Our target was a cupin from Pandoraea, possibly a single domain of the full protein. The site was a stretch of strands with neighbouring loops and a short helical segment, mixing hydrophobic and charged side chains. The binder was a 124-residue nanobody.

Target sequence: MTASSTPSLITFAPAQAGEAIFDHPAEARRVSGNPQRVTRPFYTDALGEFDCGEWTCEPGAWCIAFGPHRQEYFSIIEGRIRISDLEGNASEFGPGDACVIPAGFEGVFEVVEPVRKHFVMFERKAT

Starting nanobody: QVQLVESGGGLVQAGGSLRLSCAASGRTSSPYRMGWFRQAPGKEREFVAAIRRIGGSTYYADSVKGRFTISRDNAKNTVYLQMNSLKPEDTAVYYCAAVGFHDSVFSEDDVSYWGQGTQVTVSS

All the structures and binding effects here were computed, and none was measured. Numbering runs sequentially along each chain, without an antibody scheme. A script chose the swaps, always making them in the binder, on the best design so far, which I'll call the template.

## Design 1

We began with R33G+R52H+V111I. In CDR1, R33 formed a salt bridge with target E123, close to the like-charged R70. In CDR2, R52 bridged to target D51 and E123 and hydrogen-bonded to the G48 backbone. V111, in CDR3, grazed target A26.

There was reason to expect weaker binding. G33 had no steady contact, H52 only brushed E123, and I111 behaved like the valine. Losing the arginines' salt bridges was the likely cost.

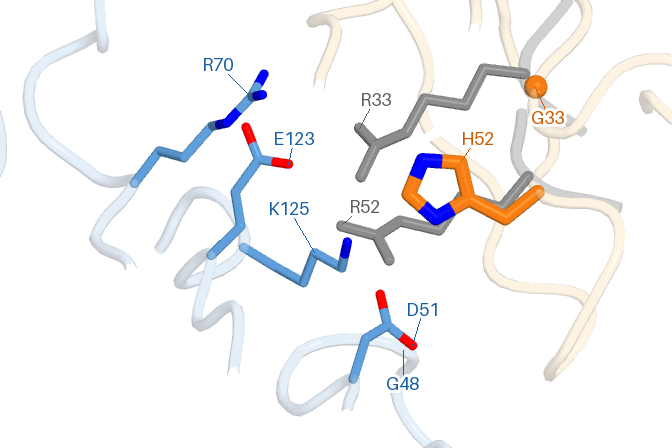
R52H and R33G near target D51, R70 and E123, with old side chains gray, new ones orange and target residues blue. These views use one predicted model apiece and draw its polar contacts as dashes; the text goes by what most predictions agree on, which may be fewer bonds.

## Design 2

Next came S57L+V111I+S112Y. S57, in CDR2, hydrogen-bonded to the backbone of target L47. In CDR3, V111 grazed target A26, and S112 grazed H24 and A26.

As a result, predicted affinity decreased. Y112 packed against target D23 and A26, but I111 added nothing and L57 only skimmed the A46 to G48 loop. Perhaps that loose fit did not repay the lost hydrogen bond.

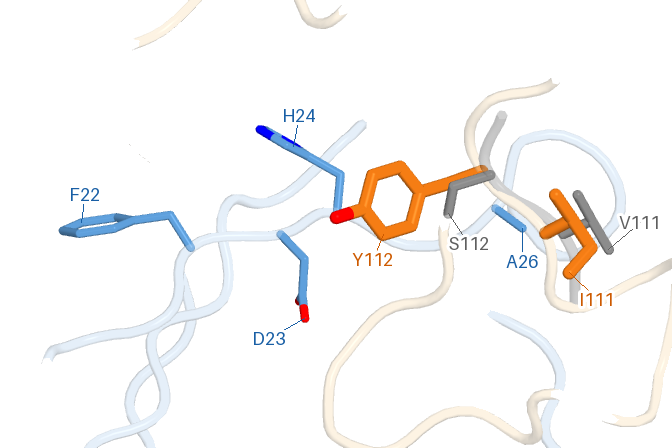
S112Y and V111I beside target D23, H24 and A26.

## Design 3

S57T+S104W+S107Q replaced the serine bonded to target L47 and two CDR3 serines: S104 lay lightly against target A65 and R70, and S107 against R29.

With these installed, the binder was predicted to be equivalent. T57 rested on target K125, W104 rested on G67, and Q107 hydrogen-bonded to R29. These gains may merely have offset the lost bond to L47.

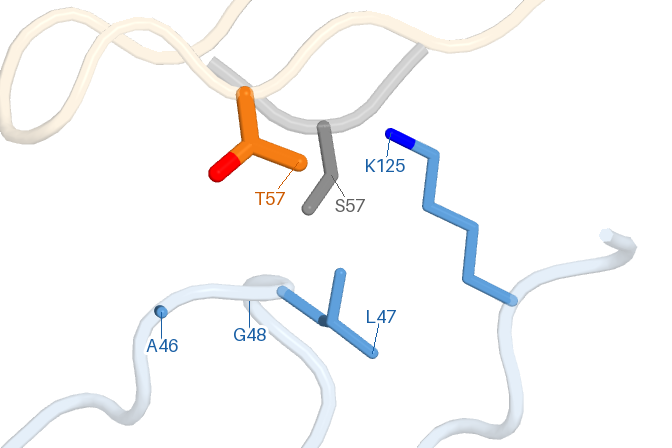
S57T near target L47, G48 and K125.

## Design 4

Y32I changed a CDR1 tyrosine that lay against target I21.

There was reason to expect neither stronger nor weaker binding, and the template stayed. Isoleucine scarcely reached I21, which suggested that the ring's contact was worth little.

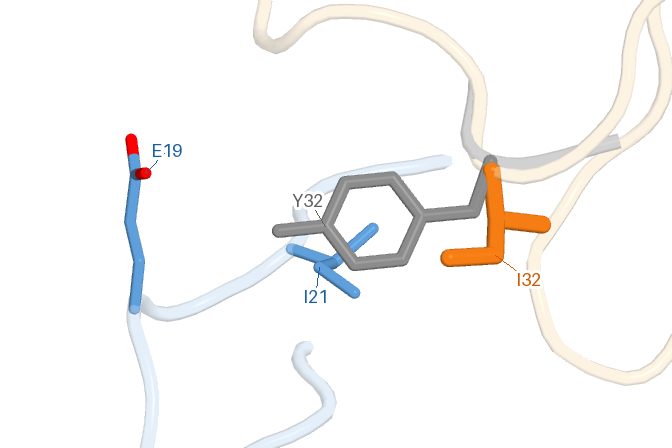
Y32I beside target E19 and I21.

## Design 5

G100F put a ring on a CDR3 glycine that just touched target D23 and R37.

Predicted affinity fell sharply, and the binder could no longer be placed reliably. There may have been no room for a side chain, or the loop may have needed a backbone shape that glycine adopts easily.

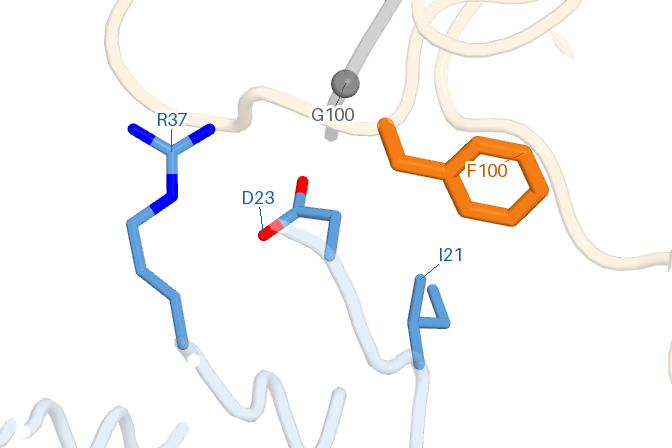
G100F near target I21, D23 and R37.

## Design 6

R53N replaced a CDR2 arginine in glancing contact with target E19.

With asparagine installed, the binder was modelled as equivalent. N53 kept no steady contact, so the arginine apparently contributed little in this template.

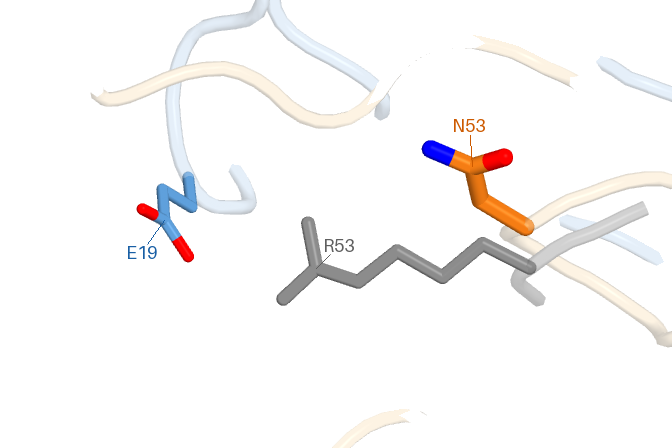
R53N near target E19.

## Design 7

Then came Y59V+G100L+D103K. Y59, in CDR2, brushed target G48 and E123, while G100 brushed D23 and R37. D103, in CDR3, formed a salt bridge with target R37 and a backbone hydrogen bond to R70.

There was reason to expect much weaker binding, and no trustworthy pose emerged. Filling position 100 might have been enough, though lysine at 103 would also put a positive charge beside R37.

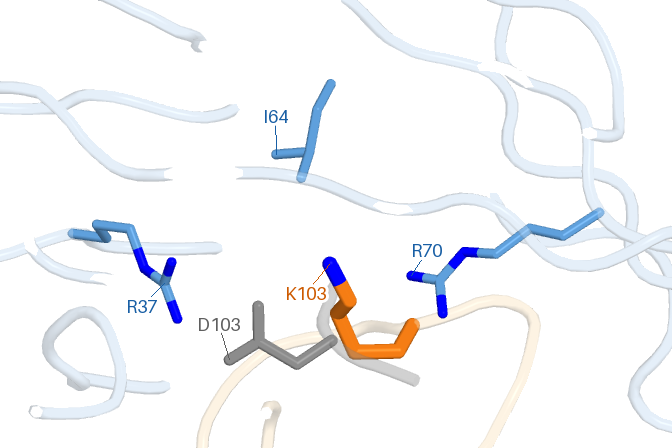
D103K, laid onto the template's pose, near target R37, I64 and R70.

## Design 8

D109L changed a CDR3 aspartate that sat against target A28, in the helical segment.

As a result, predicted affinity increased, and this became the template. L109 packed against both A28 and R29, and binder F101 picked up target M121. Leucine probably suited the alanine's methyl group and the arginine's hydrocarbon stem better than a carboxylate that formed no salt bridge.

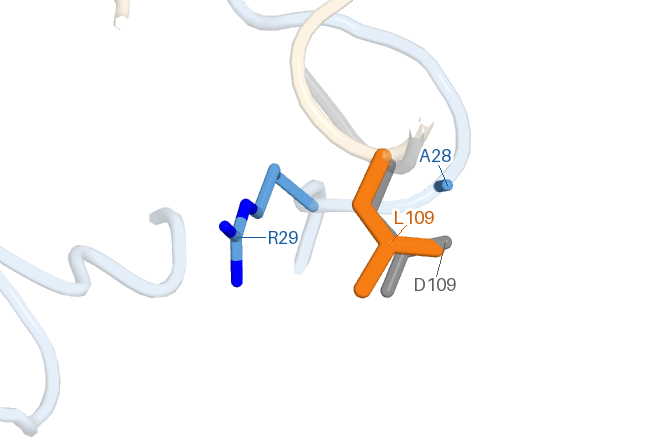
D109L beside target A28 and R29.

## Design 9

In Y32I+R53W+G100W, the outgoing Y32 rested on target I21, R53 skimmed E19 through I21, and G100 skimmed D23.

With these installed, the binder was predicted to be far inferior, with no dependable pose. Y32I had been tolerated alone and a ring at 100 had not, so W100 was the leading suspect.

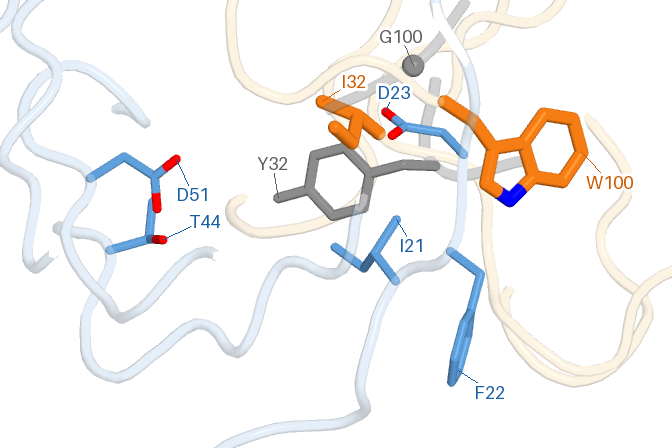
Y32I and G100W near target I21, F22 and D23.

## Design 10

Y32F+S104G+L109D altered the tyrosine on target I21, the serine grazing R70, and the leucine on A28 and R29.

There was reason to expect weaker binding. F32 and G104 kept their predecessors' contacts, but D109 retained only A28. New contacts elsewhere, including a salt bridge from binder R53 to target E19, did not compensate. Undoing the leucine swap was the simplest explanation.

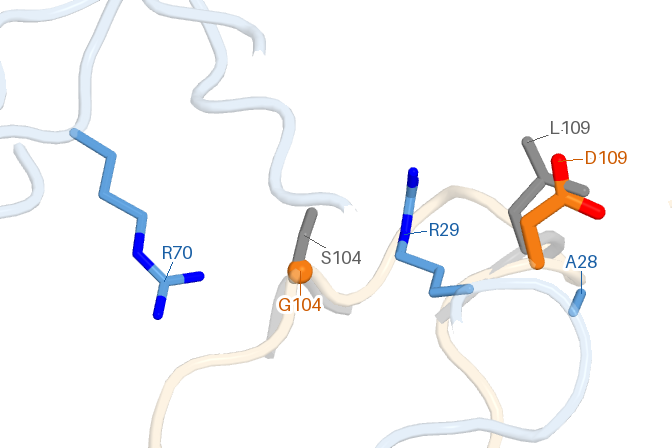
L109D and S104G near target A28, R29 and R70.

## Design 11

D103E+S104R+D110F lay entirely in CDR3. D103 paired with target R37 and bonded through its backbone to R70, S104 brushed R70, and D110 paired with R29.

Predicted affinity dropped steeply, and the pose shifted. E103 preserved the aspartate's contacts, while F110 traded its salt bridge for packing. R104 reached target D51 and E123 but crowded the positive R70, and binder R33 and R52 lost their bonds to E123 and G48, respectively. The new arginine may have competed with the existing ones.

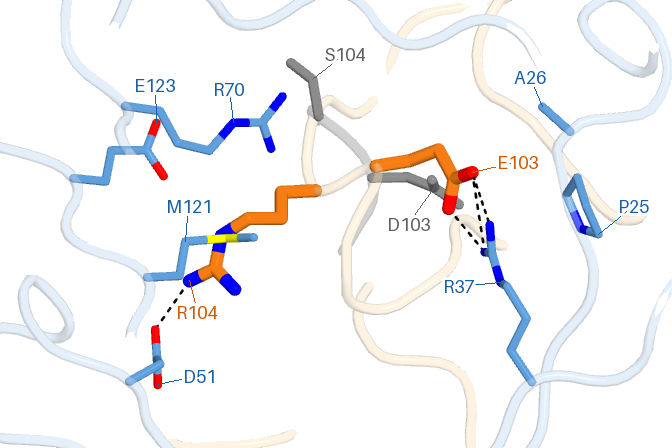
D103E and S104R among target R37, D51, R70 and E123.

## Design 12

Next was R53Y+T58Q+G100K. R53 lightly touched target E19 through I21, T58 in CDR2 made a backbone hydrogen bond to target K125, and G100 lay just against D23.

With these installed, the binder was expected to be far inferior, and its placement was uncertain. Lysine might have complemented D23, but again position 100 seemed not to accept a side chain.

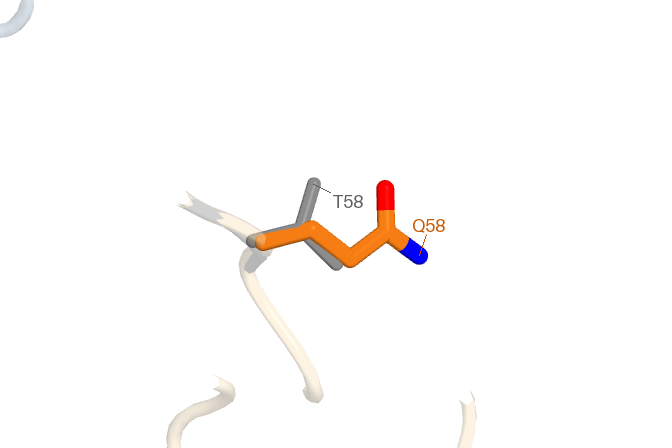
T58Q, laid onto the template's pose, with no target residue close enough to draw.

## Design 13

R53L+H102W+S104D replaced the arginine skimming target E19 through I21, the serine skimming R70, and a CDR3 histidine. That H102 packed against target W55, F119 and M121, with a backbone hydrogen bond to R70.

There was reason to expect much weaker binding. W102 kept those contacts and added target R37, T39, E72 and K117, while L53 made no steady contact and D104 only light ones. Binder F101 lost target I21, so the larger ring may have nudged its neighbour aside.

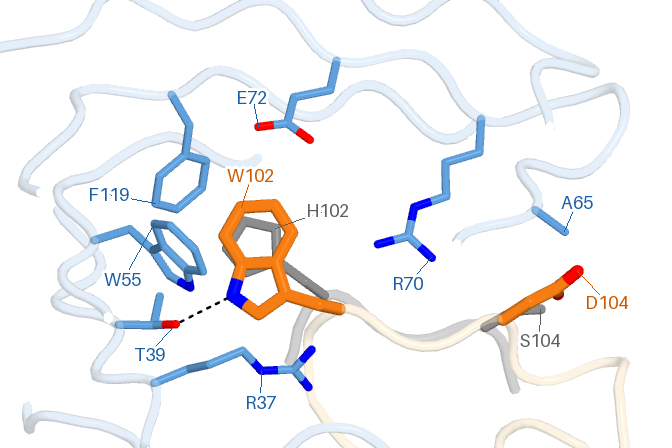
H102W and S104D near target R37, W55, R70 and F119.

## Design 14

In I54D+S57I+H102G, I54 of CDR2 had no steady partner in the template, S57 hydrogen-bonded to the backbones of target L47 and G48, and H102 lay against target W55, F119 and M121.

As a result, computed affinity rose, and all three swaps were carried forward. D54 remained free, I57 packed against L47 and G48, and G102 kept only the backbone bond to target R70. Binder R33 lost target E123, and F101 lost M121. Isoleucine's fit or a less crowded CDR3 could have helped, but the contacts did not settle it.

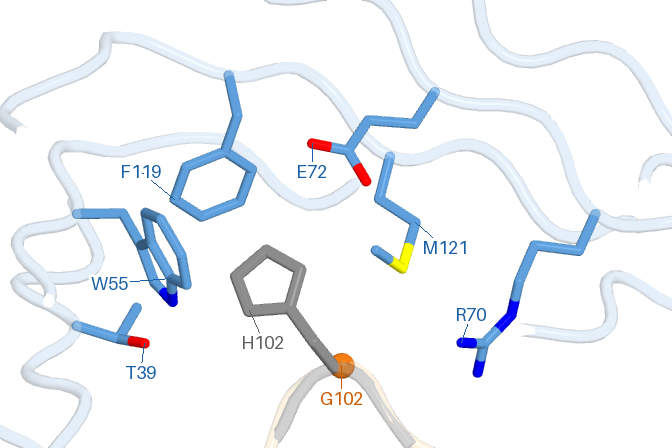
H102G near target W55, R70, F119 and M121.

## Design 15

R52T+G100R+L109M changed the arginine holding target G48 and D51, the glycine brushing D23 and R37, and the leucine resting on R29.

With these installed, the binder was predicted to be far inferior and found no reliable pose. Every replacement of G100 had ended this way, although shortening R52 may have added to the damage.

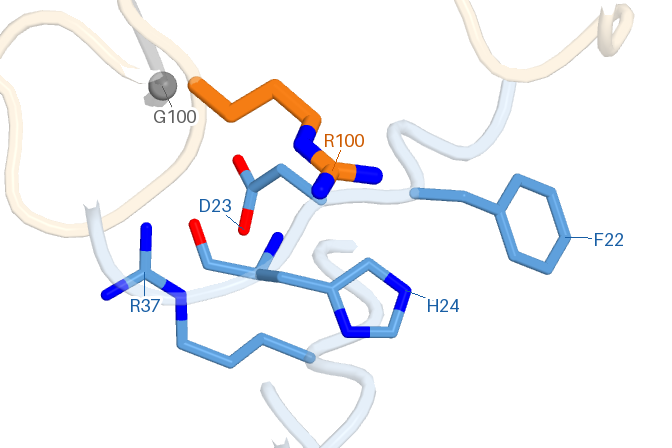
G100R, laid onto the template's pose, near target D23, H24 and R37.

## Design 16

Then came R53E+I57L+G102A. In this template, R53 formed a salt bridge with target E19 and hydrogen-bonded to the E19 and A20 backbones. I57 sat on target L47 and G48, and G102 bonded to R70.

There was reason to expect much weaker binding, and the binder moved. A102 kept its bond, but E53 lay against target I21 and L57 only skimmed the T44 to G48 stretch. Binder R52, T58 and L109 also lost contacts. Repulsion from E19 and leucine's looser fit were both plausible causes.

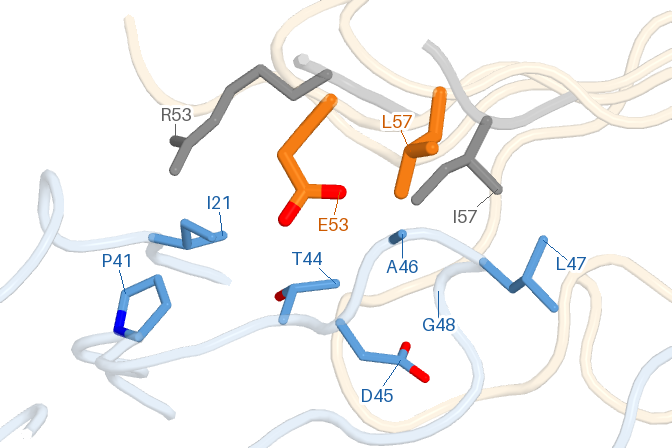
I57L and R53E near target I21, T44, L47 and G48.

## Design 17

In R33K+F106K+S107D, neither R33 nor the CDR3 residue F106 had a steady target contact in the template, and S107 just reached target R29.

As a result, predicted affinity increased, giving a new template. D107 formed a salt bridge with R29, which binder D110 also engaged. K106 stayed free, and K33 sat near the like-charged target R70. The added salt bridge was the likeliest benefit, though it was never tested alone.

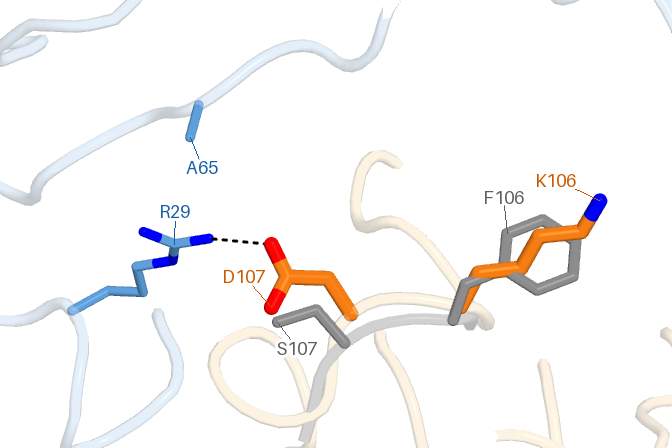
S107D and F106K near target R29 and A65.

## Design 18

R52S+Y59R+S104D replaced the arginine bonded to target G48 and D51, the tyrosine now resting on K125, and the serine grazing R70 and E123.

With these installed, the binder was modelled as far inferior. S52 and R59 held nothing steadily, and D104 only grazed R70. The pose shifted, bringing CDR1 against target E19 and F22 while binder I57 and T58 let go. CDR2 had probably lost its anchorage.

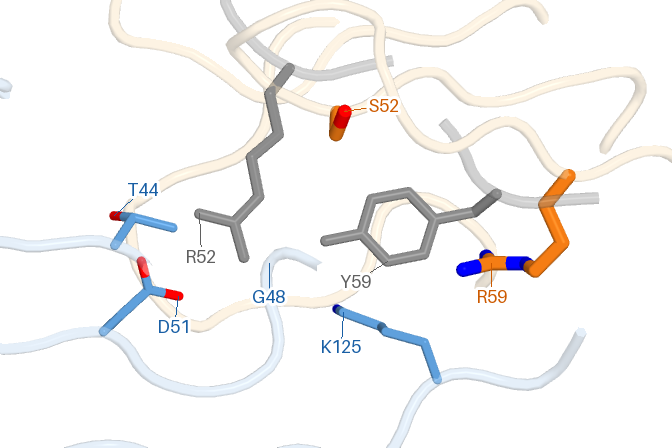
R52S and Y59R near target G48, D51 and K125.

## What the target wanted

Design 17 was the overall best, carrying R33K+I54D+S57I+H102G+F106K+S107D+D109L. It had a confidently modelled interface and was predicted to bind far better than the starting nanobody.

Final nanobody: QVQLVESGGGLVQAGGSLRLSCAASGRTSSPYKMGWFRQAPGKEREFVAAIRRDGGITYYADSVKGRFTISRDNAKNTVYLQMNSLKPEDTAVYYCAAVGFGDSVKDELDVSYWGQGTQVTVSS

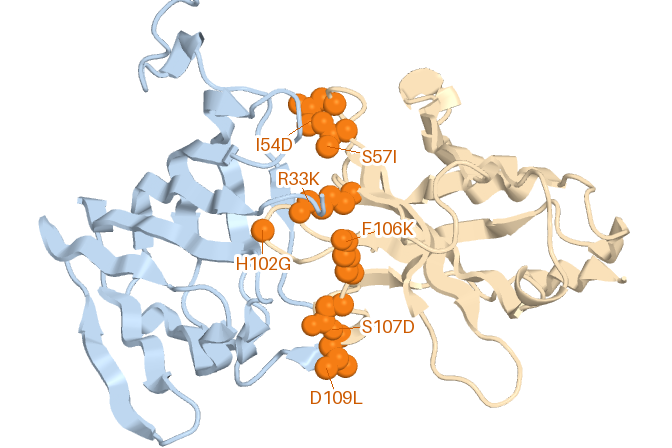
The final complex, with the target pale blue, the binder pale orange and the changed side chains as orange spheres.

In the binder's CDR3, the predictions favored glycine at 100, beside an F101 that packed against target I21, T39, D51 and F119, though F101 itself was never varied. They accommodated glycine at 102, bonding through its backbone to target R70, and retained an acid at 103 facing R37. Around target R29, they favored acids at 107 and 110 with a hydrophobic leucine at 109, the only gain traced to a single swap.

In CDR2, they favored arginine at 52 for target D51 and G48, and isoleucine at 57 against L47 and G48, with T58 and Y59 meeting K125. Position 32, in CDR1, was more forgiving.

Above all, the predictions argued against replacing G100. With less certainty, since these swaps came in groups, they disfavored shortening R52, leucine at 57, an acid at 53, tryptophan at 102 and a charge at 104. Extra contacts alone did not reliably improve predicted binding, particularly when existing ones were lost along the way.